The target is a DUF1877 family protein from Actinomycetes.

Target sequence: MSTHVMYARFSPEQLVRYADDWYAVVEWYGEQDESDVPTVSIPKKSIDLFEFLLSDTGTPVTLYTLGIEEGTIRQPEDVEPWLLSEVGEFFEPWCVTPAGVTALAAALGRHTFDALVARADPAKMAAAKVALVPDRGRRKDFDKSHYEELAGFLADAAAAGEGLIVFYED

Starting minibinder sequence: SNINKIRAALKFIRRIFKILKKTKNPKRQKKFLAIIDMLFDLIRKFAKRAGYISKDLLEEVLKVKKEVLKFVAERKKKQKQ

This is the structural model for those sequences.
Amino acid sequence: MSTHVMYARFSPEQLVRYADDWYAVVEWYGEQDESDVPTVSIPKKSIDLFEFLLSDTGTPVTLYTLGIEEGTIRQPEDVEPWLLSEVGEFFEPWCVTPAGVTALAAALGRHTFDALVARADPAKMAAAKVALVPDRGRRKDFDKSHYEELAGFLADAAAAGEGLIVFYED
Amino acid sequence: SNINKIRAALKFIRRIFKILKKTKNPKRQKKFLAIIDMLFDLIRKFAKRAGYISKDLLEEVLKVKKEVLKFVAERKKKQKQ
């Protein structure tokens, strides 16, 4: 069982509505199987690896909620802040602006995964506690596939002028 | 006050429960149930700190908990069919 990061694409107009209404975000999250909003879900371990590899090239990025863009989702007025703080350990979605998406798309698009891995220092990876998932059975190129999936997803969002809402999933 | 915190937590449970009832994805149901369970634990903590809870408030808390438990039991029953 591993943590995943789920990225959901929203138009600027949708993002404004969801960022202004915490309950609407929570409801969308609960019902997202019935939504036509494009999503991608990437293992947290893969995200950590990508961040390490990109930082080593002088292109540091943060691909999970705490580092991309700080909380722009308006807290509901009928819920005390201490309650939301308690819930935050379980559920704390974040917004990424269209400008932020464009920057992330460019950062991932500047490199192929193979080029990033070819430059990587195994000793530095071990020190950072990141590693490739070993190839076995149906898991050929596990991290490469997720990198390409995320990079393509971000490129499509950027081309559409869209932002994201990002969710942690256990 | 601790009693006011109980009311606030219970109100929030009702809002999350409404969303849970619309949720079909099992992983997301589990997340919402975990939030609801944590909120009931907070209610228990606040009642202990207050040293009392009115009969009306206690009955309201137990009613909501019963509704949540009934929903969970009904969902599990459908999954076995």

All structures and outcomes here were computed, and none was confirmed by experiment.

The first round tried R28W in the binder's second helix, where Arg28 lay against target Tyr29, Gly30 and Gln32 and formed a salt bridge with Glu169. The variant scored far below the starting design and was dropped, with no reliable binding pose. Tryptophan cannot form that salt bridge, and its broad double ring may have fitted poorly.

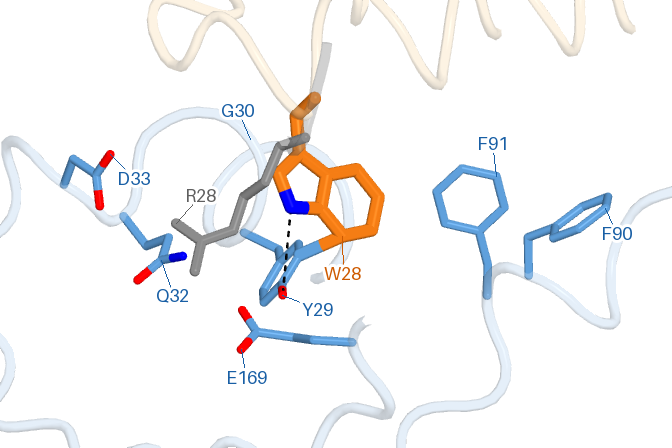
R28W near target Tyr29, Gly30, Gln32 and Glu169, with the old side chain gray, the new one orange and target residues blue. The close-ups each come from a single predicted structure, whose polar contacts are dashed; only those that persist from model to model count as bonds in the text.

A34Y enlarged a second-helix alanine that touched target Phe90. The ranking was essentially unchanged, and the starting design stayed. Tyr34 also met Phe90, and binder Leu39 reached target Leu83, but binder Ile35 lost Phe90 and Met38 lost Glu86. The gains and losses may have cancelled.

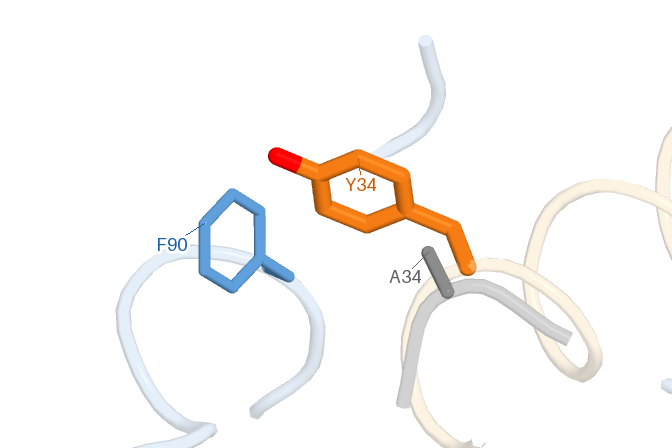
A34Y beside target Phe90.

R28D returned to the arginine that contacted target Tyr29, Gly30 and Gln32 and paired with Glu169. The calculation strongly disfavored it, and the complex could not be modelled with confidence. Aspartate is short and acidic, so it probably covered less surface while repelling Glu169.

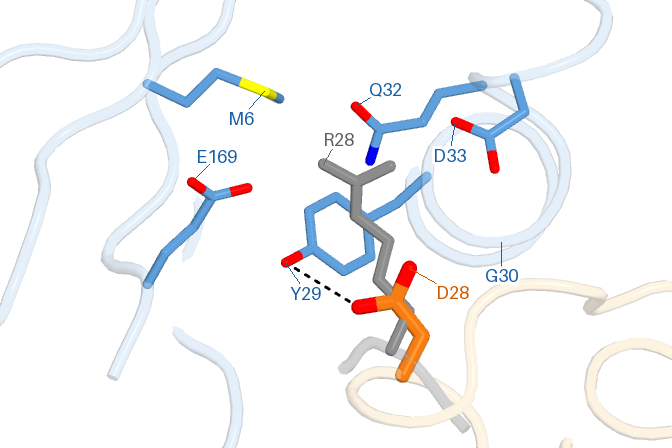
R28D near target Tyr29, Gln32, Asp33 and Glu169.

F12Y added a hydroxyl to Phe12 of the first helix, which sat among target Trp22, Tyr23, Val79, Leu83 and Val87. This ranked far worse and gave no dependable pose. The largely hydrophobic pocket may have had neither room nor a hydrogen-bond partner for the hydroxyl.

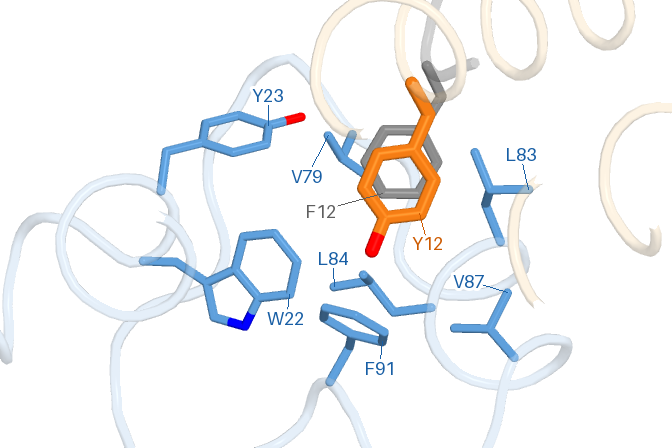
F12Y among target Trp22, Tyr23, Val79, Leu83 and Val87.

Further along that helix, I19L altered a residue resting on target Val26 and Glu27. It was predicted to weaken binding, and the binder's placement became uncertain. Leucine is the same size as isoleucine but branches farther from the backbone, which suggests that shape mattered here.

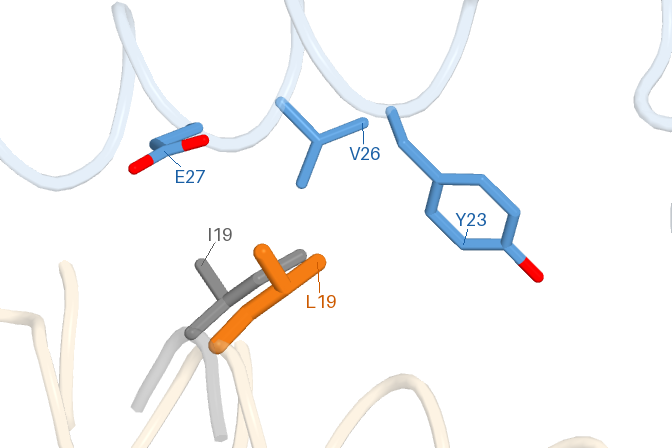
I19L near target Tyr23, Val26 and Glu27.

K5V/K24H/K31Q replaced three binder lysines. Lys5 touched target Trp82, Lys24 formed a salt bridge with Glu34, and Lys31 lay against Tyr29 and Phe91 while hydrogen-bonding to the backbone of Phe90 and Tyr168. The combination scored far below the best design so far, still the starting one, and yielded no trustworthy pose. Losing positive charge against an acidic target is a plausible cause, but no single substitution could be blamed.

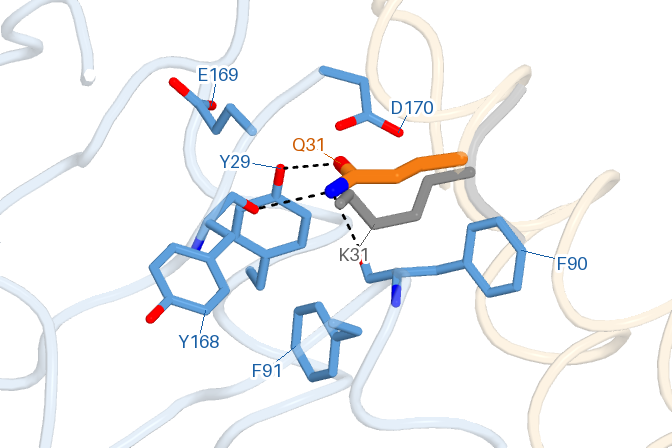
K31Q near target Tyr29, Phe90, Phe91 and Tyr168.

The next round made only K5D, reversing the charge of the residue beside target Trp82. It ranked about level and was not kept. Asp5 still touched Trp82, while binder Arg28 gained a salt bridge with target Asp33 and binder Leu42 lost its contact with Glu86. Position 5 apparently did not need a positive charge.

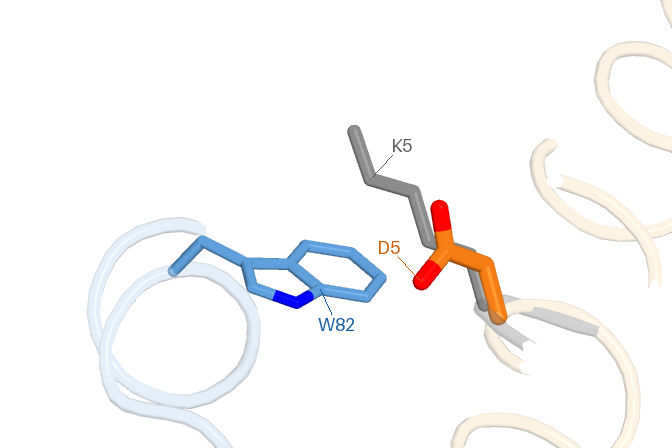
K5D beside target Trp82.

T23D changed the loop between the binder's first two helices, where Thr23 rested on target Gly30. The variant ranked far worse, with no convincing pose. Glycine lets a neighbor come close to the backbone, and a carboxylate there, near several acidic target residues, was probably costly.

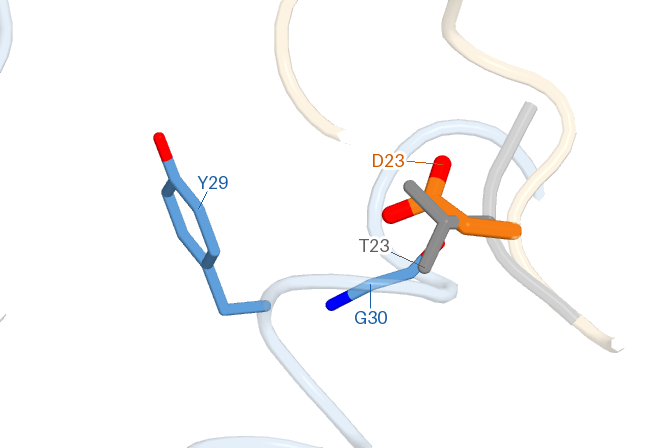
T23D near target Tyr29 and Gly30.

R28Y placed a phenol ring where arginine had met target Tyr29, Gly30, Gln32 and Glu169. The calculation favored it, and it became the best design so far. Tyr28 kept the first three neighbors and hydrogen-bonded to Gln32, while binder Lys27 took over the salt bridge with Glu169. Binder Leu39 also reached target Leu83, though Lys31 lost Tyr29. The site thus did not require arginine, and it seemed to suit a long, flat side chain with a polar tip better than bulky tryptophan or short, acidic aspartate.

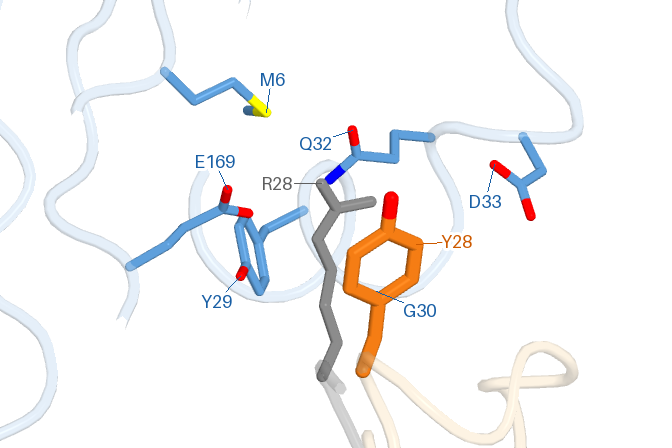
R28Y near target Tyr29, Gly30, Gln32 and Glu169.

With Tyr28 in place, M38H changed a second-helix methionine lying against target Glu86, Val87 and Phe90. It scored above the best design so far and was carried forward. His38 gave up Val87 but stayed against Glu86 and Phe90, adding a hydrogen bond to Glu86. Binder Lys31 and Ala34 picked up target Tyr29 and Phe90, respectively, and Leu39 lost Leu83. A polar ring probably suited this boundary between an acidic and an aromatic residue.

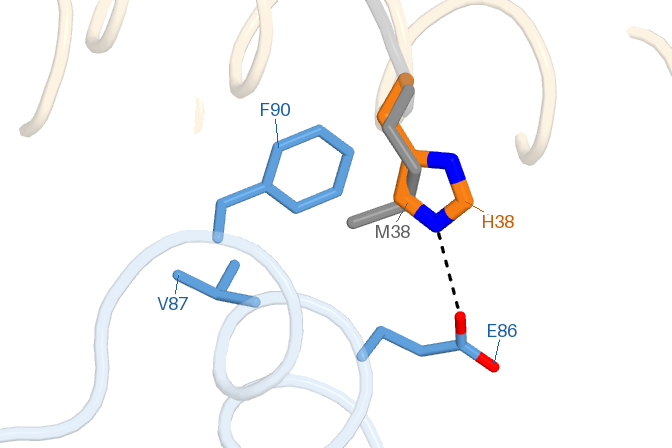
M38H near target Glu86, Val87 and Phe90.

A9K lengthened a first-helix alanine that only grazed target Leu83. It was predicted to weaken binding greatly, and no reliable pose emerged. A long, charged side chain probably could not be accommodated so close to this hydrophobic surface.

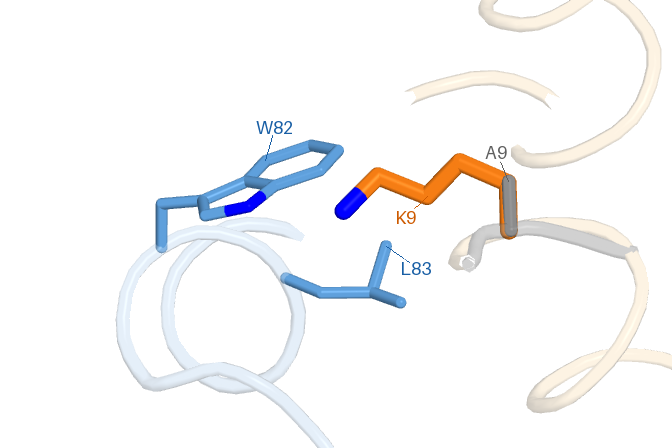
A9K, laid onto the earlier design's pose, near target Trp82 and Leu83.

F12H/R15Q/A34I changed the binder's pocket phenylalanine, the arginine that touched target Tyr23 and paired with Asp78, and the alanine beside Phe90. The set ranked worse and was discarded. His12 kept Trp22, Tyr23 and Leu83 and hydrogen-bonded to Tyr23, but lost Val79 and Val87. Gln15 retained Tyr23 without the salt bridge, and Ile34 still met Phe90. Poorer filling of the pocket and the lost charge pair could each have contributed.

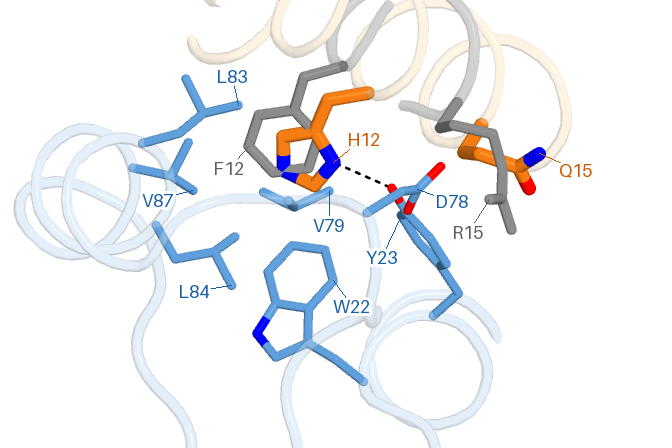
F12H and R15Q near target Trp22, Tyr23, Asp78, Val79 and Val87.

In K22Y/Y28F/F46Y, the outgoing binder residues were Lys22, paired with target Glu27; Tyr28, against Tyr29 and Gly30 and hydrogen-bonded to Gln32; and Phe46, against Trp82. The calculation disfavored the combination. Tyr22 made no lasting contact, Phe28 lay on Val26, Tyr29 and Gly30 but lost Gln32, and Tyr46 stayed on Trp82. Binder Lys24 also lost its salt bridge with target Glu34, and Ile16 lost Trp22. The missing polar interactions may explain the decline, though the substitutions were not separated.

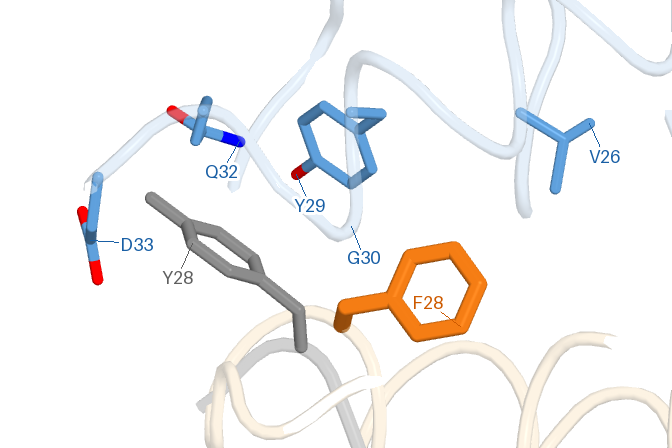
Y28F near target Val26, Tyr29, Gly30 and Gln32.

I16A trimmed the first-helix isoleucine that touched target Trp22. The result fell far below the best design so far. Ala16 no longer reached the target, and although a few contacts appeared elsewhere, binder Lys22 and Asn25 lost their polar links to target Glu27 and Asp33. Removing hydrophobic bulk likely left a gap beside Trp22.

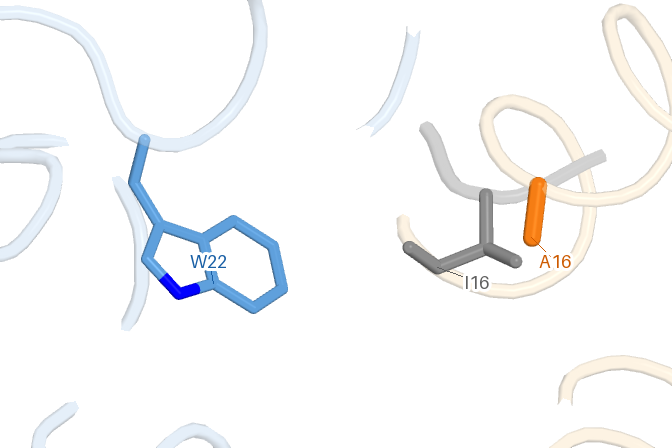
I16A beside target Trp22.

K22R exchanged one basic residue for another at the binder's salt bridge with target Glu27. The ranking hardly moved, so lysine stayed. Arg22 paired with both Glu27 and Glu31, but an extra salt bridge may be worth little where water can compete for the charges.

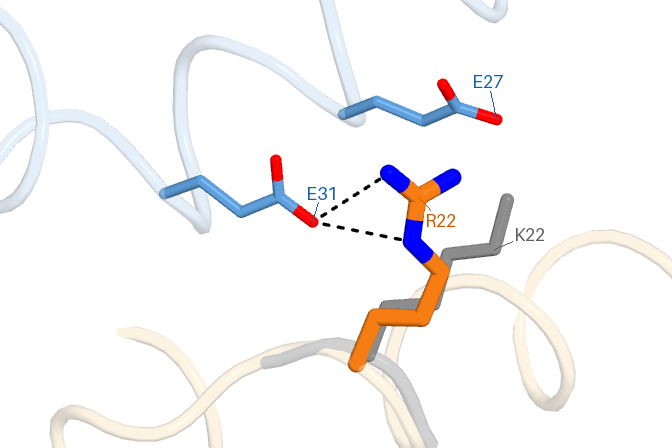
K22R near target Glu27 and Glu31.

I35T put a smaller, polar residue in the second helix, where Ile35 lay against target Val87 and Phe90. This was strongly disfavored by the calculation and left the pose unresolved. Threonine preserves the branching, so reduced bulk and a hydroxyl facing nonpolar neighbors were the likely problems.

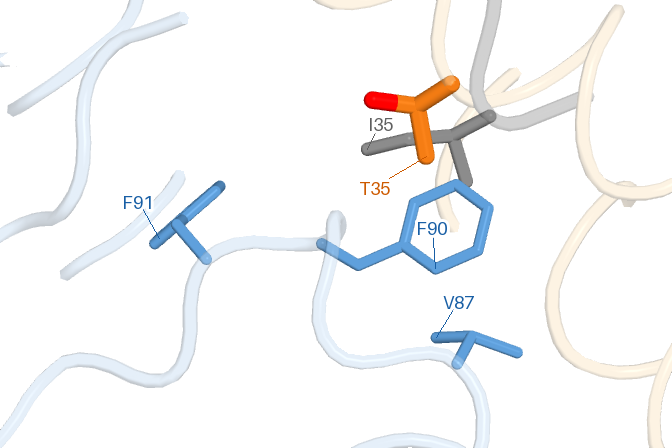
I35T near target Val87, Phe90 and Phe91.

One helical turn away, L39S replaced the leucine touching target Val87. It ranked far worse, again without a credible pose. Serine probably left that hydrophobic surface uncovered and may also have made the binder's helix less stable.

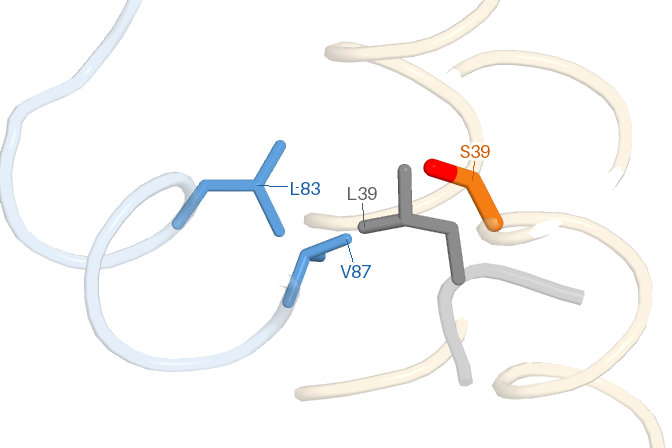
L39S near target Leu83 and Val87.

F12M/V64A/A73K changed the phenylalanine among target Trp22, Tyr23, Val79, Leu83 and Val87, along with two third-helix residues that had no lasting target contact. The variant scored above the best design so far and replaced it. Met12 kept all the pocket neighbors, Ala64 and Lys73 stayed off the interface, and binder Lys24 lay less closely against target Glu34. Flexible, nonpolar methionine may have fitted the pocket better, but the contacts do not explain the gain, and the other two substitutions could have contributed.

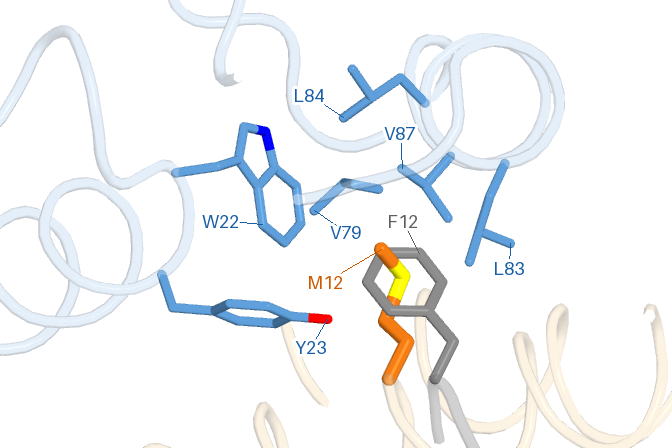
F12M among target Trp22, Tyr23, Val79, Leu83 and Val87.

The best design overall carried F12M/R28Y/M38H/V64A/A73K. It ranked far better than the start, and its interface was predicted with confidence.

Final sequence: SNINKIRAALKMIRRIFKILKKTKNPKYQKKFLAIIDHLFDLIRKFAKRAGYISKDLLEEVLKAKKEVLKFVKERKKKQKQ

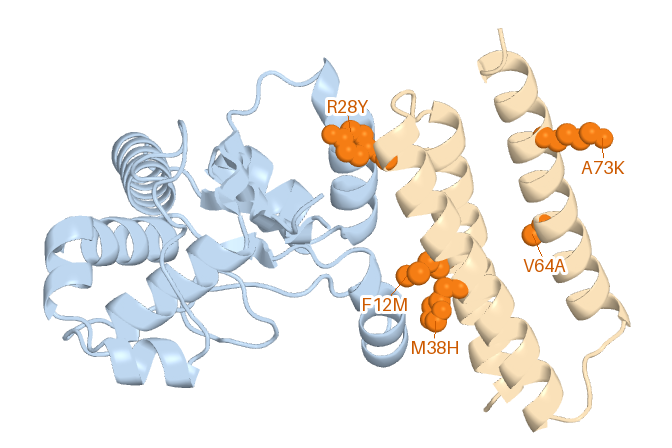
The final complex, with the target pale blue, the binder pale orange and side chains that differ from the start as orange spheres.

For this target, the predictions favored a closely fitted hydrophobic center supplied by the binder's first two helices. That meant methionine or phenylalanine at position 12 in the pocket formed by target Trp22, Tyr23, Val79, Leu83 and Val87, with binder Ile16 on Trp22, Ile19 on Val26, Ile35 on Val87 and Phe90, and Leu39 on Val87. Around this center, they favored rings able to hydrogen-bond: tyrosine at binder position 28 beside target Tyr29, Gly30 and Gln32, and histidine at 38 beside Glu86 and Phe90. Basic residues at binder positions 22 and 24 paired with target Glu27 and Glu34, and Lys31 bonded to the backbone of Phe90, though these were removed only in combinations. Binder positions 5 and 34 tolerated change without benefit.

The predictions argued against smaller side chains at binder positions 16, 35 and 39, leucine at 19, tyrosine at 12, lysine in place of the small Ala9, aspartate at 23 or 28, and tryptophan at 28.